The surface that the binder covered on its target, a cytidine deaminase from Bacteroidota, was made largely of loops, with contributions from strands and helices. It offered a mixture of nonpolar side chains, polar groups and backbone available for hydrogen bonds. The binder was a nanobody of 122 residues, numbered here sequentially along the chain rather than by an antibody scheme. No experiment stands behind these structures or binding outcomes; all are predictions.

Target sequence: MAKKITQQVEAELFDISELSTVEKSLVDHAISAVENAYAPYSNFHVGAAVLLNNGEVVKGSNQENAAYPSGLCAERVAIFSAGANYPSEQVKMIAIAAKPKDARDFVMASSCGNCRQAMMEYESKQDEPIQLLFVRPNNEILKTTVGDLLPFGFDSKSLKGA

Starting nanobody: QVQLVETGGGLVQPGGSLRLSCTASGFTIGDSDMYWVRQAPGKGLEWLSGIDSLFGLESYARSVKGRFTISRDNAKNTLYLQMNSLQPDDTAVYFCVKISGFGLFGGIRSYWGQGTQVTVSS

The two are predicted to dock like this:
């Protein structure tokens, strides 16, 4: 008989006015980074901002490539740069904003598997979870953690228990 | 291979209602961020509504909030757009869109259906 294994994930939905000053500032950085996206192939512009424990903010935007393996998502641009430039610092929070080219409204774009895996590596090597803020339409923010995005991918206990 | 097929368009009088369907194959619709987008004659693309893959949260453009409702039936692998109180400026081709969280070549990829025509006219 197959054994069922479950793992709960949690998220909270906020209006942007309910965010702390630090959280709102990071969201603004992610929104600003959207303008720097190079996305001629998908026409989706994504910005990411990584907040480190030392207070530094590292931004990224998706950089697409005609040879797709040479491109990077916004999250990986930001977190790899943070890791490379601040290797001793923990990642506290990441904000992500996305919109179609020429759209007025931001939409929620869930991070891709490669981006989730990249963020999970940094969460798994530190003690504290990495908080995630996803910008949604109508001034909403979805707050969760990196571990909540990839509950079966990096939970080695779930893989071993299966 | 990912396929999206829209149905349910047609001619309707002002104030009327239509329900659009988008049947997906090649992936599980509940695992993807899904959107409805329209293009009116001579105009650009307009995002209308979405439902995210993480928690199934719905979102709506201000132009359609209160009139349109997005939903999905995971058992039928189908996305819906219920459109009420239709007006002539809702006349457009309506597209179902999937955003891939995992691109084959390492990037973001969007998949579009062929579209279904909605015409609001007396």
């Amino acid at each position: 008989m197959a054994k069922k294994i479950t793992q709960q994930v949690e998220a909270e939905l906020f209006d942007i006015s309910e965010l702390s000053t630090v959280e709102k500032s990071l969201v603004d950085h992610a929104i600003s980074a959207v303008e720097n996206a190079y996305a001629p192939y998908s026409n989706f512009h994504v910005g990411a901002a990584v907040l480190l424990n030392n207070g530094e903010v590292v931004k990224g935007s998706n950089q697409e490539n005609a040879a797709y393996p040479s491109g990077l998502c916004a999250e990986r641009v930001a977190i790899f740069s943070a890791g490379a430039n601040y290797p001793s610092e923990q990642v506290k929070m990441i904000a992500i904003a996305a919109k179609p080219k020429d759209a007025r409204d931001f939409v929620m774009a869930s991070s891709c598997g490669n981006c989730r895996q990249a963020m999970m590596e940094y969460e798994s090597k530190q003690d504290e979870p990495i908080q995630l803020l996803f910008v949604r339409p109508n001034n909403e923010i979805l707050k969760t953690t990196v571990g909540d995005l990839l509950p079966f991918g990096f939970d080695s206990k779930s893989l071993k228990g299966a | 291979q990912v396929q999206l097929v829209e149905t349910g368009g047609g001619l309707v009088q002002p104030g009327g209602s239509l329900r659009l369907s988008c049947t997906a194959s090649g992936f599980t619709i509940g695992d993807s961020d899904m959107y409805w987008v329209r293009q009116a004659p001579g105009k650009g693309l307009e995002w209308l509504s979405g439902i995210d893959s993480l928690f199934g949260l719905e979102s709506y453009a201000r132009s359609v909030k209160g009139r349109f409702t997005i939903s999905r039936d995971n058992a039928k692998n189908t996305l819906y757009l219920q459109m009420n109180s239709l007006q002539p400026d809702d006349t457009a081709v309506y597209f179902c869109v999937k955003i891939s969280g995992f691109g084959l070549f390492g990037g973001i990829r969007s998949y579009w259906g062929q579209g279904t025509q909605v015409t609001v006219s007396s």

In the starting model, the binder's CDR1 loop used D33 and Y35 to form hydrogen bonds with target S110 and the backbone of target M108. In CDR2, binder D52 made a salt bridge with target R136, while binder L54 and F55 lay against target residues including L149, A11 and L142. CDR3 reached target S42, F44, P69 and N114. This nanobody served as the current lead until a design bettered it.

The first design combined two replacements in the binder, L to W at position 57 and G to A at position 106, and in the prediction it looked like a step backward. Binder L57, in CDR2, had rested against target R136, and binder G106, in CDR3, had grazed target Y68, G71 and R76. The altered nanobody could not be placed reliably, so there were no new contacts to inspect. Both replacements added bulk, and this design alone could not separate their effects.

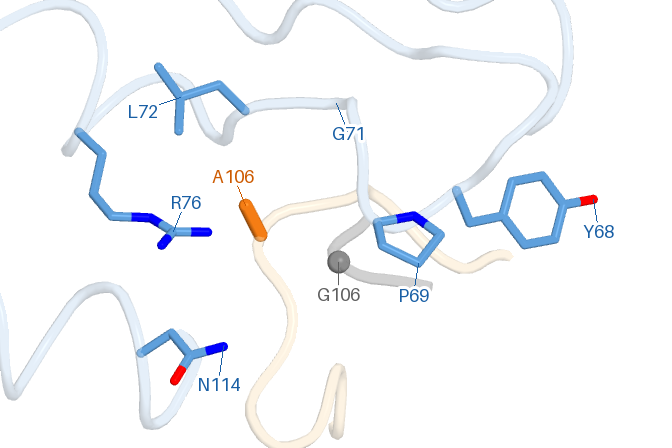
The G to A replacement at binder position 106, with the old residue in gray, the new in orange and target residues, including Y68, G71 and R76, in blue. In every panel, a dashed line is a polar contact in that particular model; the discussion ignores those that don't recur across predictions.

Binding was next computed for F to I at position 102, which neither helped nor hurt appreciably. This CDR3 phenylalanine had leaned on target N114, whereas isoleucine found no consistent partner. The ring's contact with a polar asparagine was therefore probably worth little. The starting nanobody remained the current lead.

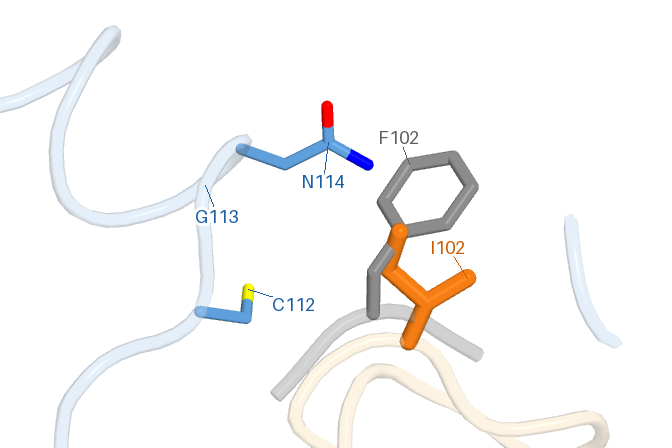
The F to I replacement at binder position 102, beside target C112, G113 and N114.

Following E to K at position 58, the modelled complex showed essentially unchanged binding. Binder E58, in CDR2, had formed a hydrogen bond to target R136 through its own backbone. Lysine only brushed that arginine, and binder I108 lost its contact with target S42. That a charge reversal passed so quietly suggested that the side chain's charge mattered little here. It was not kept.

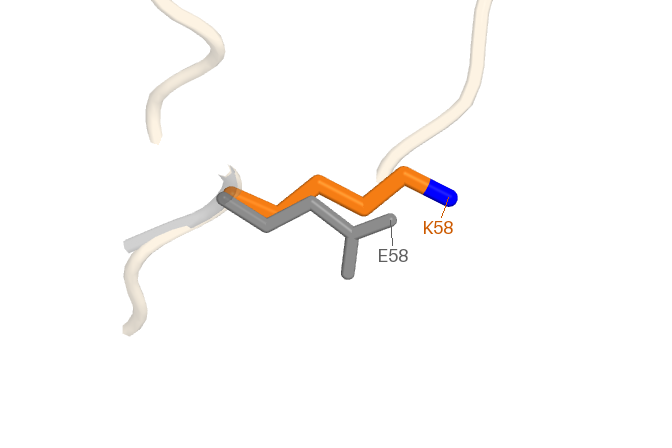
The E to K replacement at binder position 58, with no target residue near enough to draw.

For G to A at position 106 on its own, expected binding was on par with the current lead's. The added methyl group settled against target G71, and the backbone of binder G103 gained a hydrogen bond to target N114, while binder I108 left target S42. Alanine was not carried forward, but its harmlessness pointed to the tryptophan at position 57 as the likely trouble in the first design.

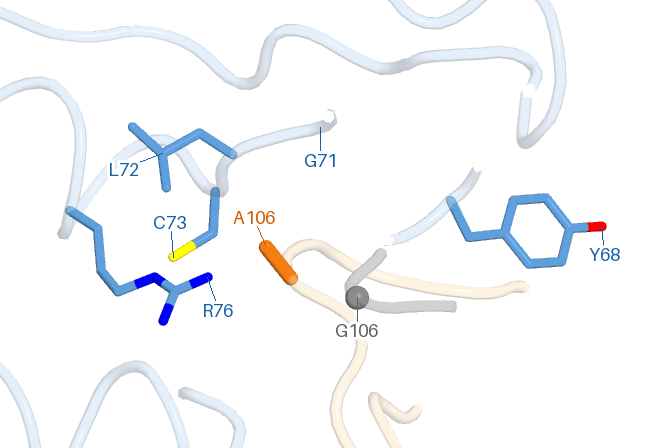
The G to A replacement at binder position 106, among target Y68, G71, L72, C73 and R76.

With S to T at position 100, the binder was expected to bind more tightly. Neither residue at this CDR3 position held a lasting contact with the target, so direct contacts did not explain the gain. Elsewhere, binder W47 came to rest on target F44, and binder L57 on target L142. Threonine branches close to the backbone and may have steadied the loop in a useful shape, though that is only an inference. This design became the current lead, and T100 was carried forward.

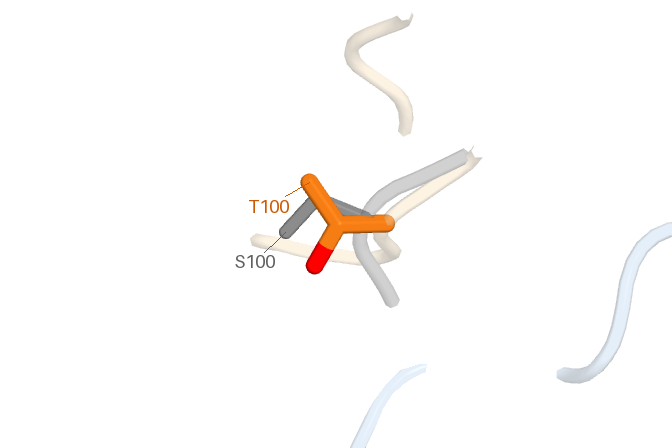
The S to T replacement at binder position 100, with no target residue close enough to be shown.

The sequence containing S to T at position 59 was predicted to bind with much the same tightness as the current lead. Serine and threonine both sat against target P137 from this CDR2 position. The extra methyl group reached no new partner, and serine stayed.

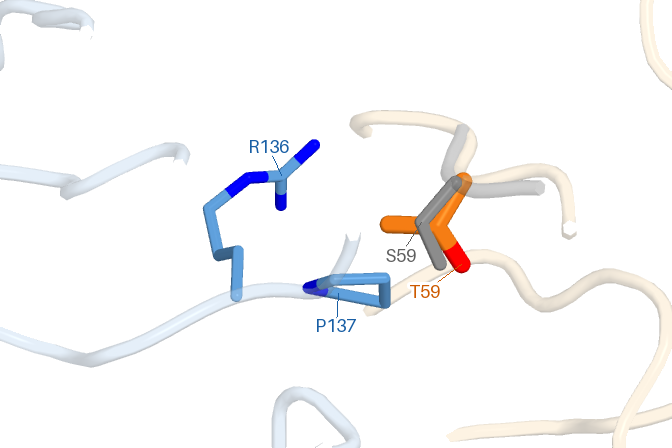
The S to T replacement at binder position 59, next to target R136 and P137.

The design with F to L at position 55 looked, in the prediction, like a long step backward. In CDR2, the phenylalanine had spanned target A11 and L142, but leucine reached only L142. Its neighbours suffered too: binder S53 lost its hydrogen bond to target S110, and binder L54 and L57 came away from target F134 and L142, respectively. Being nonpolar was apparently not enough. The broad ring seemed to seat this whole stretch of the loop, and it was retained.

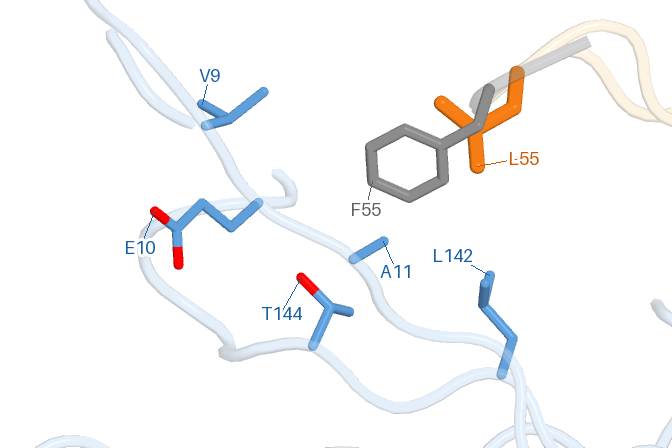
The F to L replacement at binder position 55, facing target V9, E10, A11, L142 and T144.

Binding was modelled for F to M at position 102, which made no real difference. In the current lead, binder F102 only skimmed target C112, and methionine did the same. Binder D33 stopped packing against target S110, and a backbone hydrogen bond between binder G106 and target C73 disappeared, without evident cost. Position 102 again seemed tolerant, and the current lead stood.

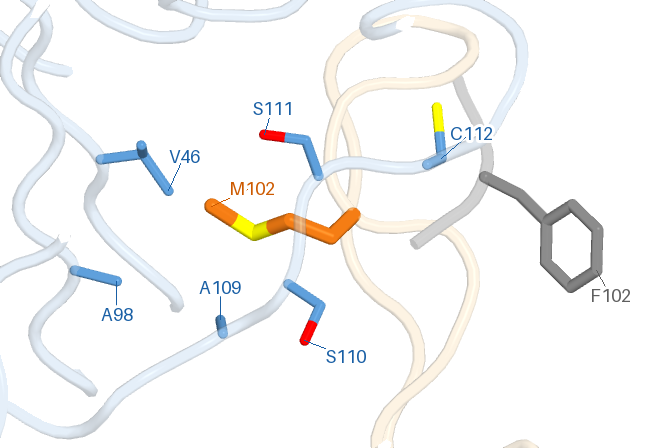
The F to M replacement at binder position 102, with the old binder laid onto the new pose, near target V46, A109, S110 and C112.

After L to Y at position 54, the complex showed impaired predicted binding. The CDR2 leucine had nestled among target M108, S110, F134 and L149. Of these, tyrosine kept only L149, reaching instead to target R116 and D148 and forming a hydrogen bond with the latter's backbone. Binder F55 gained target L149, but binder D33, W47 and D52 each lost packing. The longer, more polar side chain probably fitted this mostly nonpolar patch poorly, and a new hydrogen bond did not compensate. Leucine stayed.

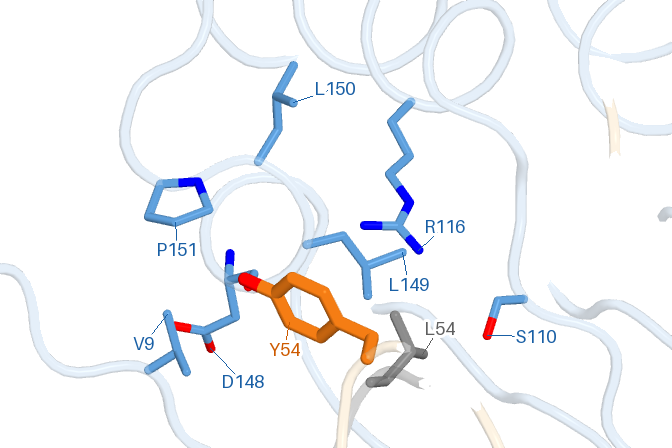
The L to Y replacement at binder position 54, with target residues including S110, R116, D148 and L149.

For the design pairing F to I at position 102 with I to P at position 108, binding was expected to be weaker than the current lead's. Binder I102 sat more firmly against target C112, and binder P108 kept its predecessor's contacts with target F44 and V46, although binder L57 left target L142. Because isoleucine at 102 had been neutral in the starting nanobody, suspicion fell on proline, which restricts the backbone and might have distorted CDR3. It was not tested alone, however, and neither replacement was kept.

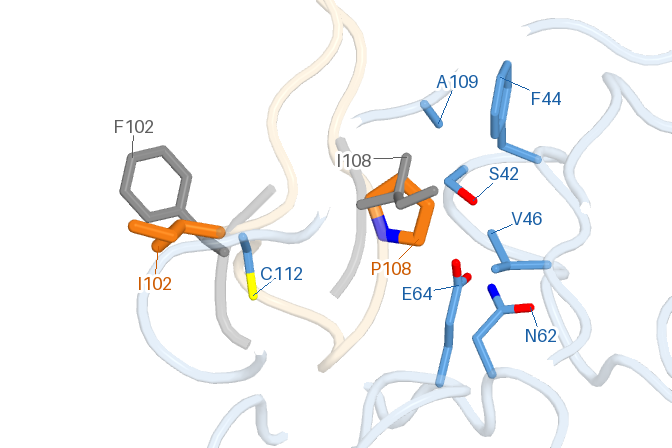
The I to P replacement at binder position 108 and F to I at 102, with target residues including F44, V46, N62 and C112.

With I to V at position 99, the nanobody was predicted to bind less tightly. Both residues touched target F44 from CDR3, but the surrounding contacts shifted. Binder W47 gave up target F44 and P100 for P137, and binder L57 lost target L142. Meanwhile binder Y35 gained target F44, and the binder's own S110 formed a hydrogen bond to the backbone of target S42. Valine, one carbon smaller, may have filled the space beside F44 less snugly. Isoleucine remained.

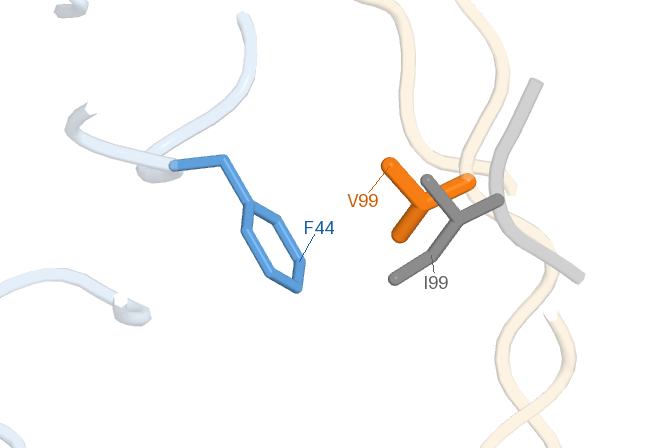
The I to V replacement at binder position 99, beside target F44.

Combining Y to L at position 35 with L to F at position 57 looked like a large setback for predicted binding. Binder Y35 had lain against target V107 and bonded to the backbone of target M108, while binder L57 had touched target R136 and L142. No trustworthy arrangement of the new complex emerged. Leucine lacks tyrosine's hydroxyl, and position 57 had again received a ring, so either replacement could have done the harm. Both were dropped.

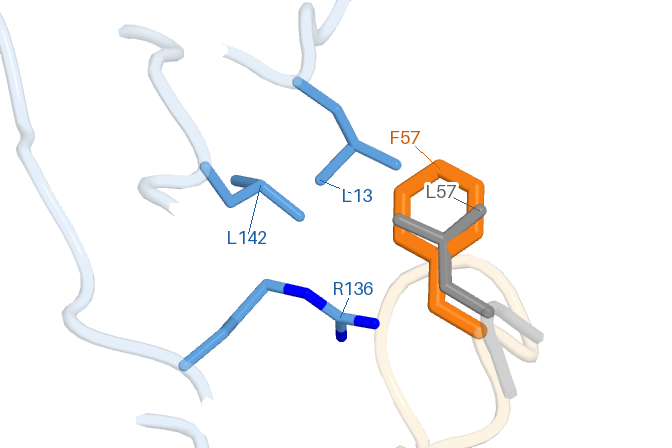
The L to F replacement at binder position 57, near target L13, R136 and L142.

Binding was computed for F to M at position 55 together with F to V at position 102, a pairing that hurt it badly. Methionine kept target A11 but lost L142, and valine met target C73 where phenylalanine had skimmed C112. Binder S53 and L54 lost their contacts with target S110, and binder W47 left target F44. Given the earlier single replacements, loss of the ring at 55 was the likelier cause, although valine could not be cleared. The current lead was unchanged.

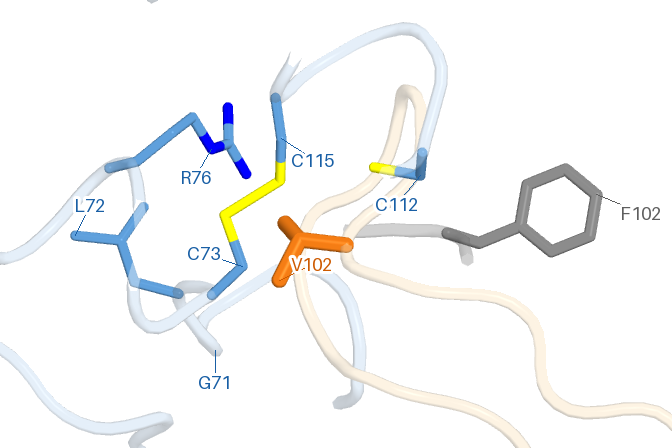
The F to V replacement at binder position 102, with target residues including C73, C112 and C115.

The sequence containing S to W at position 59 and L to F at position 104 was predicted to bind far more tightly. Tryptophan kept serine's contact with target P137 and extended to target V107, both suitable partners for a broad aromatic face. In CDR3, binder L104 had only grazed target Y68, P69 and G71, and phenylalanine merely brushed target N114. Binder R62, in the framework, gained packing and a hydrogen bond with target N138, while binder L54 lost target M108 and binder L57 lost target R136 and L142. The contacts made tryptophan a plausible contributor, but neither replacement was isolated. Both passed into the new current lead.

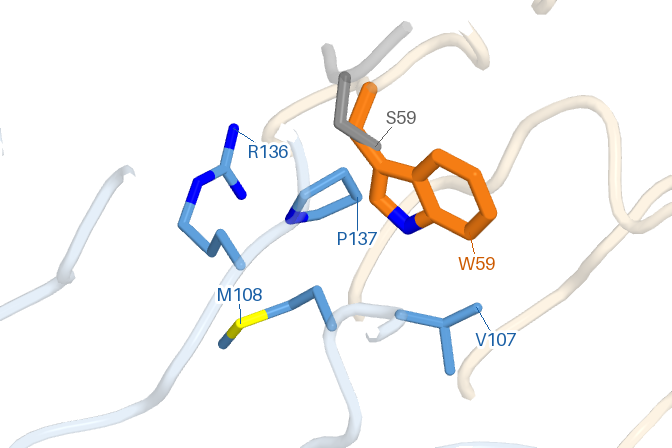
The S to W replacement at binder position 59, with target V107, M108, R136 and P137.

Following L to Y at position 57, the modelled complex showed severely impaired binding. Binder L57 had by now settled against target L13, and with tyrosine the nanobody had no dependable placement. Every design with an aromatic residue here had shared that fate, suggesting too little room for a rigid ring. The replacement was discarded.

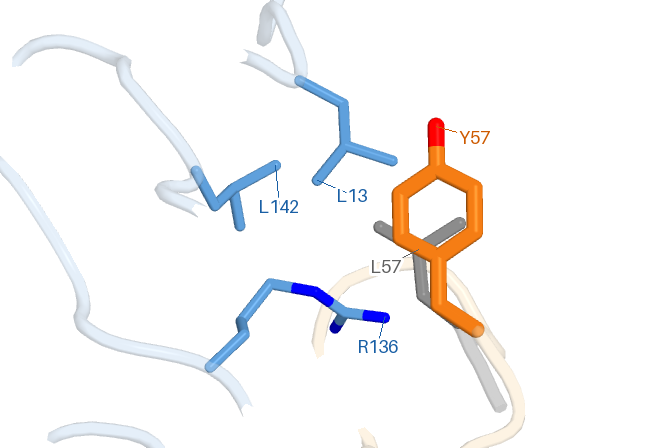
The L to Y replacement at binder position 57, alongside target L13, R136 and L142.

The best design overall thus carried S to T at position 100, S to W at position 59 and L to F at position 104. Its predicted binding was far better than the starting nanobody's, and its interface was modelled with confidence.

Final nanobody: QVQLVETGGGLVQPGGSLRLSCTASGFTIGDSDMYWVRQAPGKGLEWLSGIDSLFGLEWYARSVKGRFTISRDNAKNTLYLQMNSLQPDDTAVYFCVKITGFGFFGGIRSYWGQGTQVTVSS

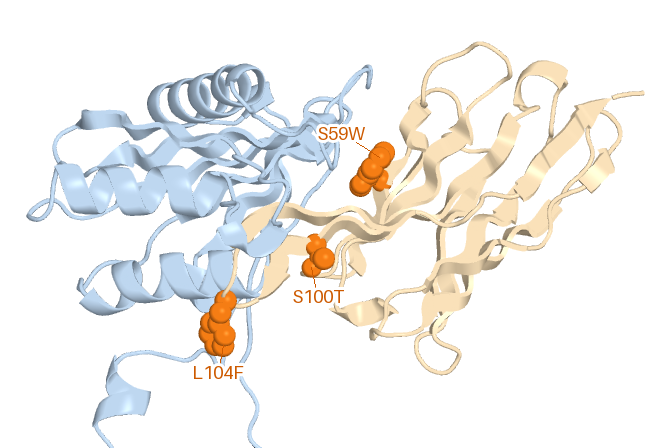
The whole final complex, with the target in pale blue, the binder in pale orange and the side chains that differ from the start as orange spheres.

Taken together, the predictions favored a CDR2 with closely fitted nonpolar side chains: leucine at 54 against target F134 and L149, phenylalanine at 55 across target A11 and L142, and leucine at 57 beside target L13. They also favored tryptophan at 59 over target V107 and P137, tested only alongside phenylalanine at 104. In CDR3, they preferred isoleucine at 99 against target F44 and threonine at 100, which seemed to act indirectly.

Binder D33, Y35 and D52 supplied polar links to target S110, M108 and R136 in both the starting and final models, though none was tested alone. Binder positions 58, 102 and 106 tolerated the single replacements tried without gaining from them. The predictions argued against aromatic rings at 57, tyrosine at 54, loss of the ring at 55, a smaller side chain at 99 and, less certainly, proline at 108 or leucine at 35.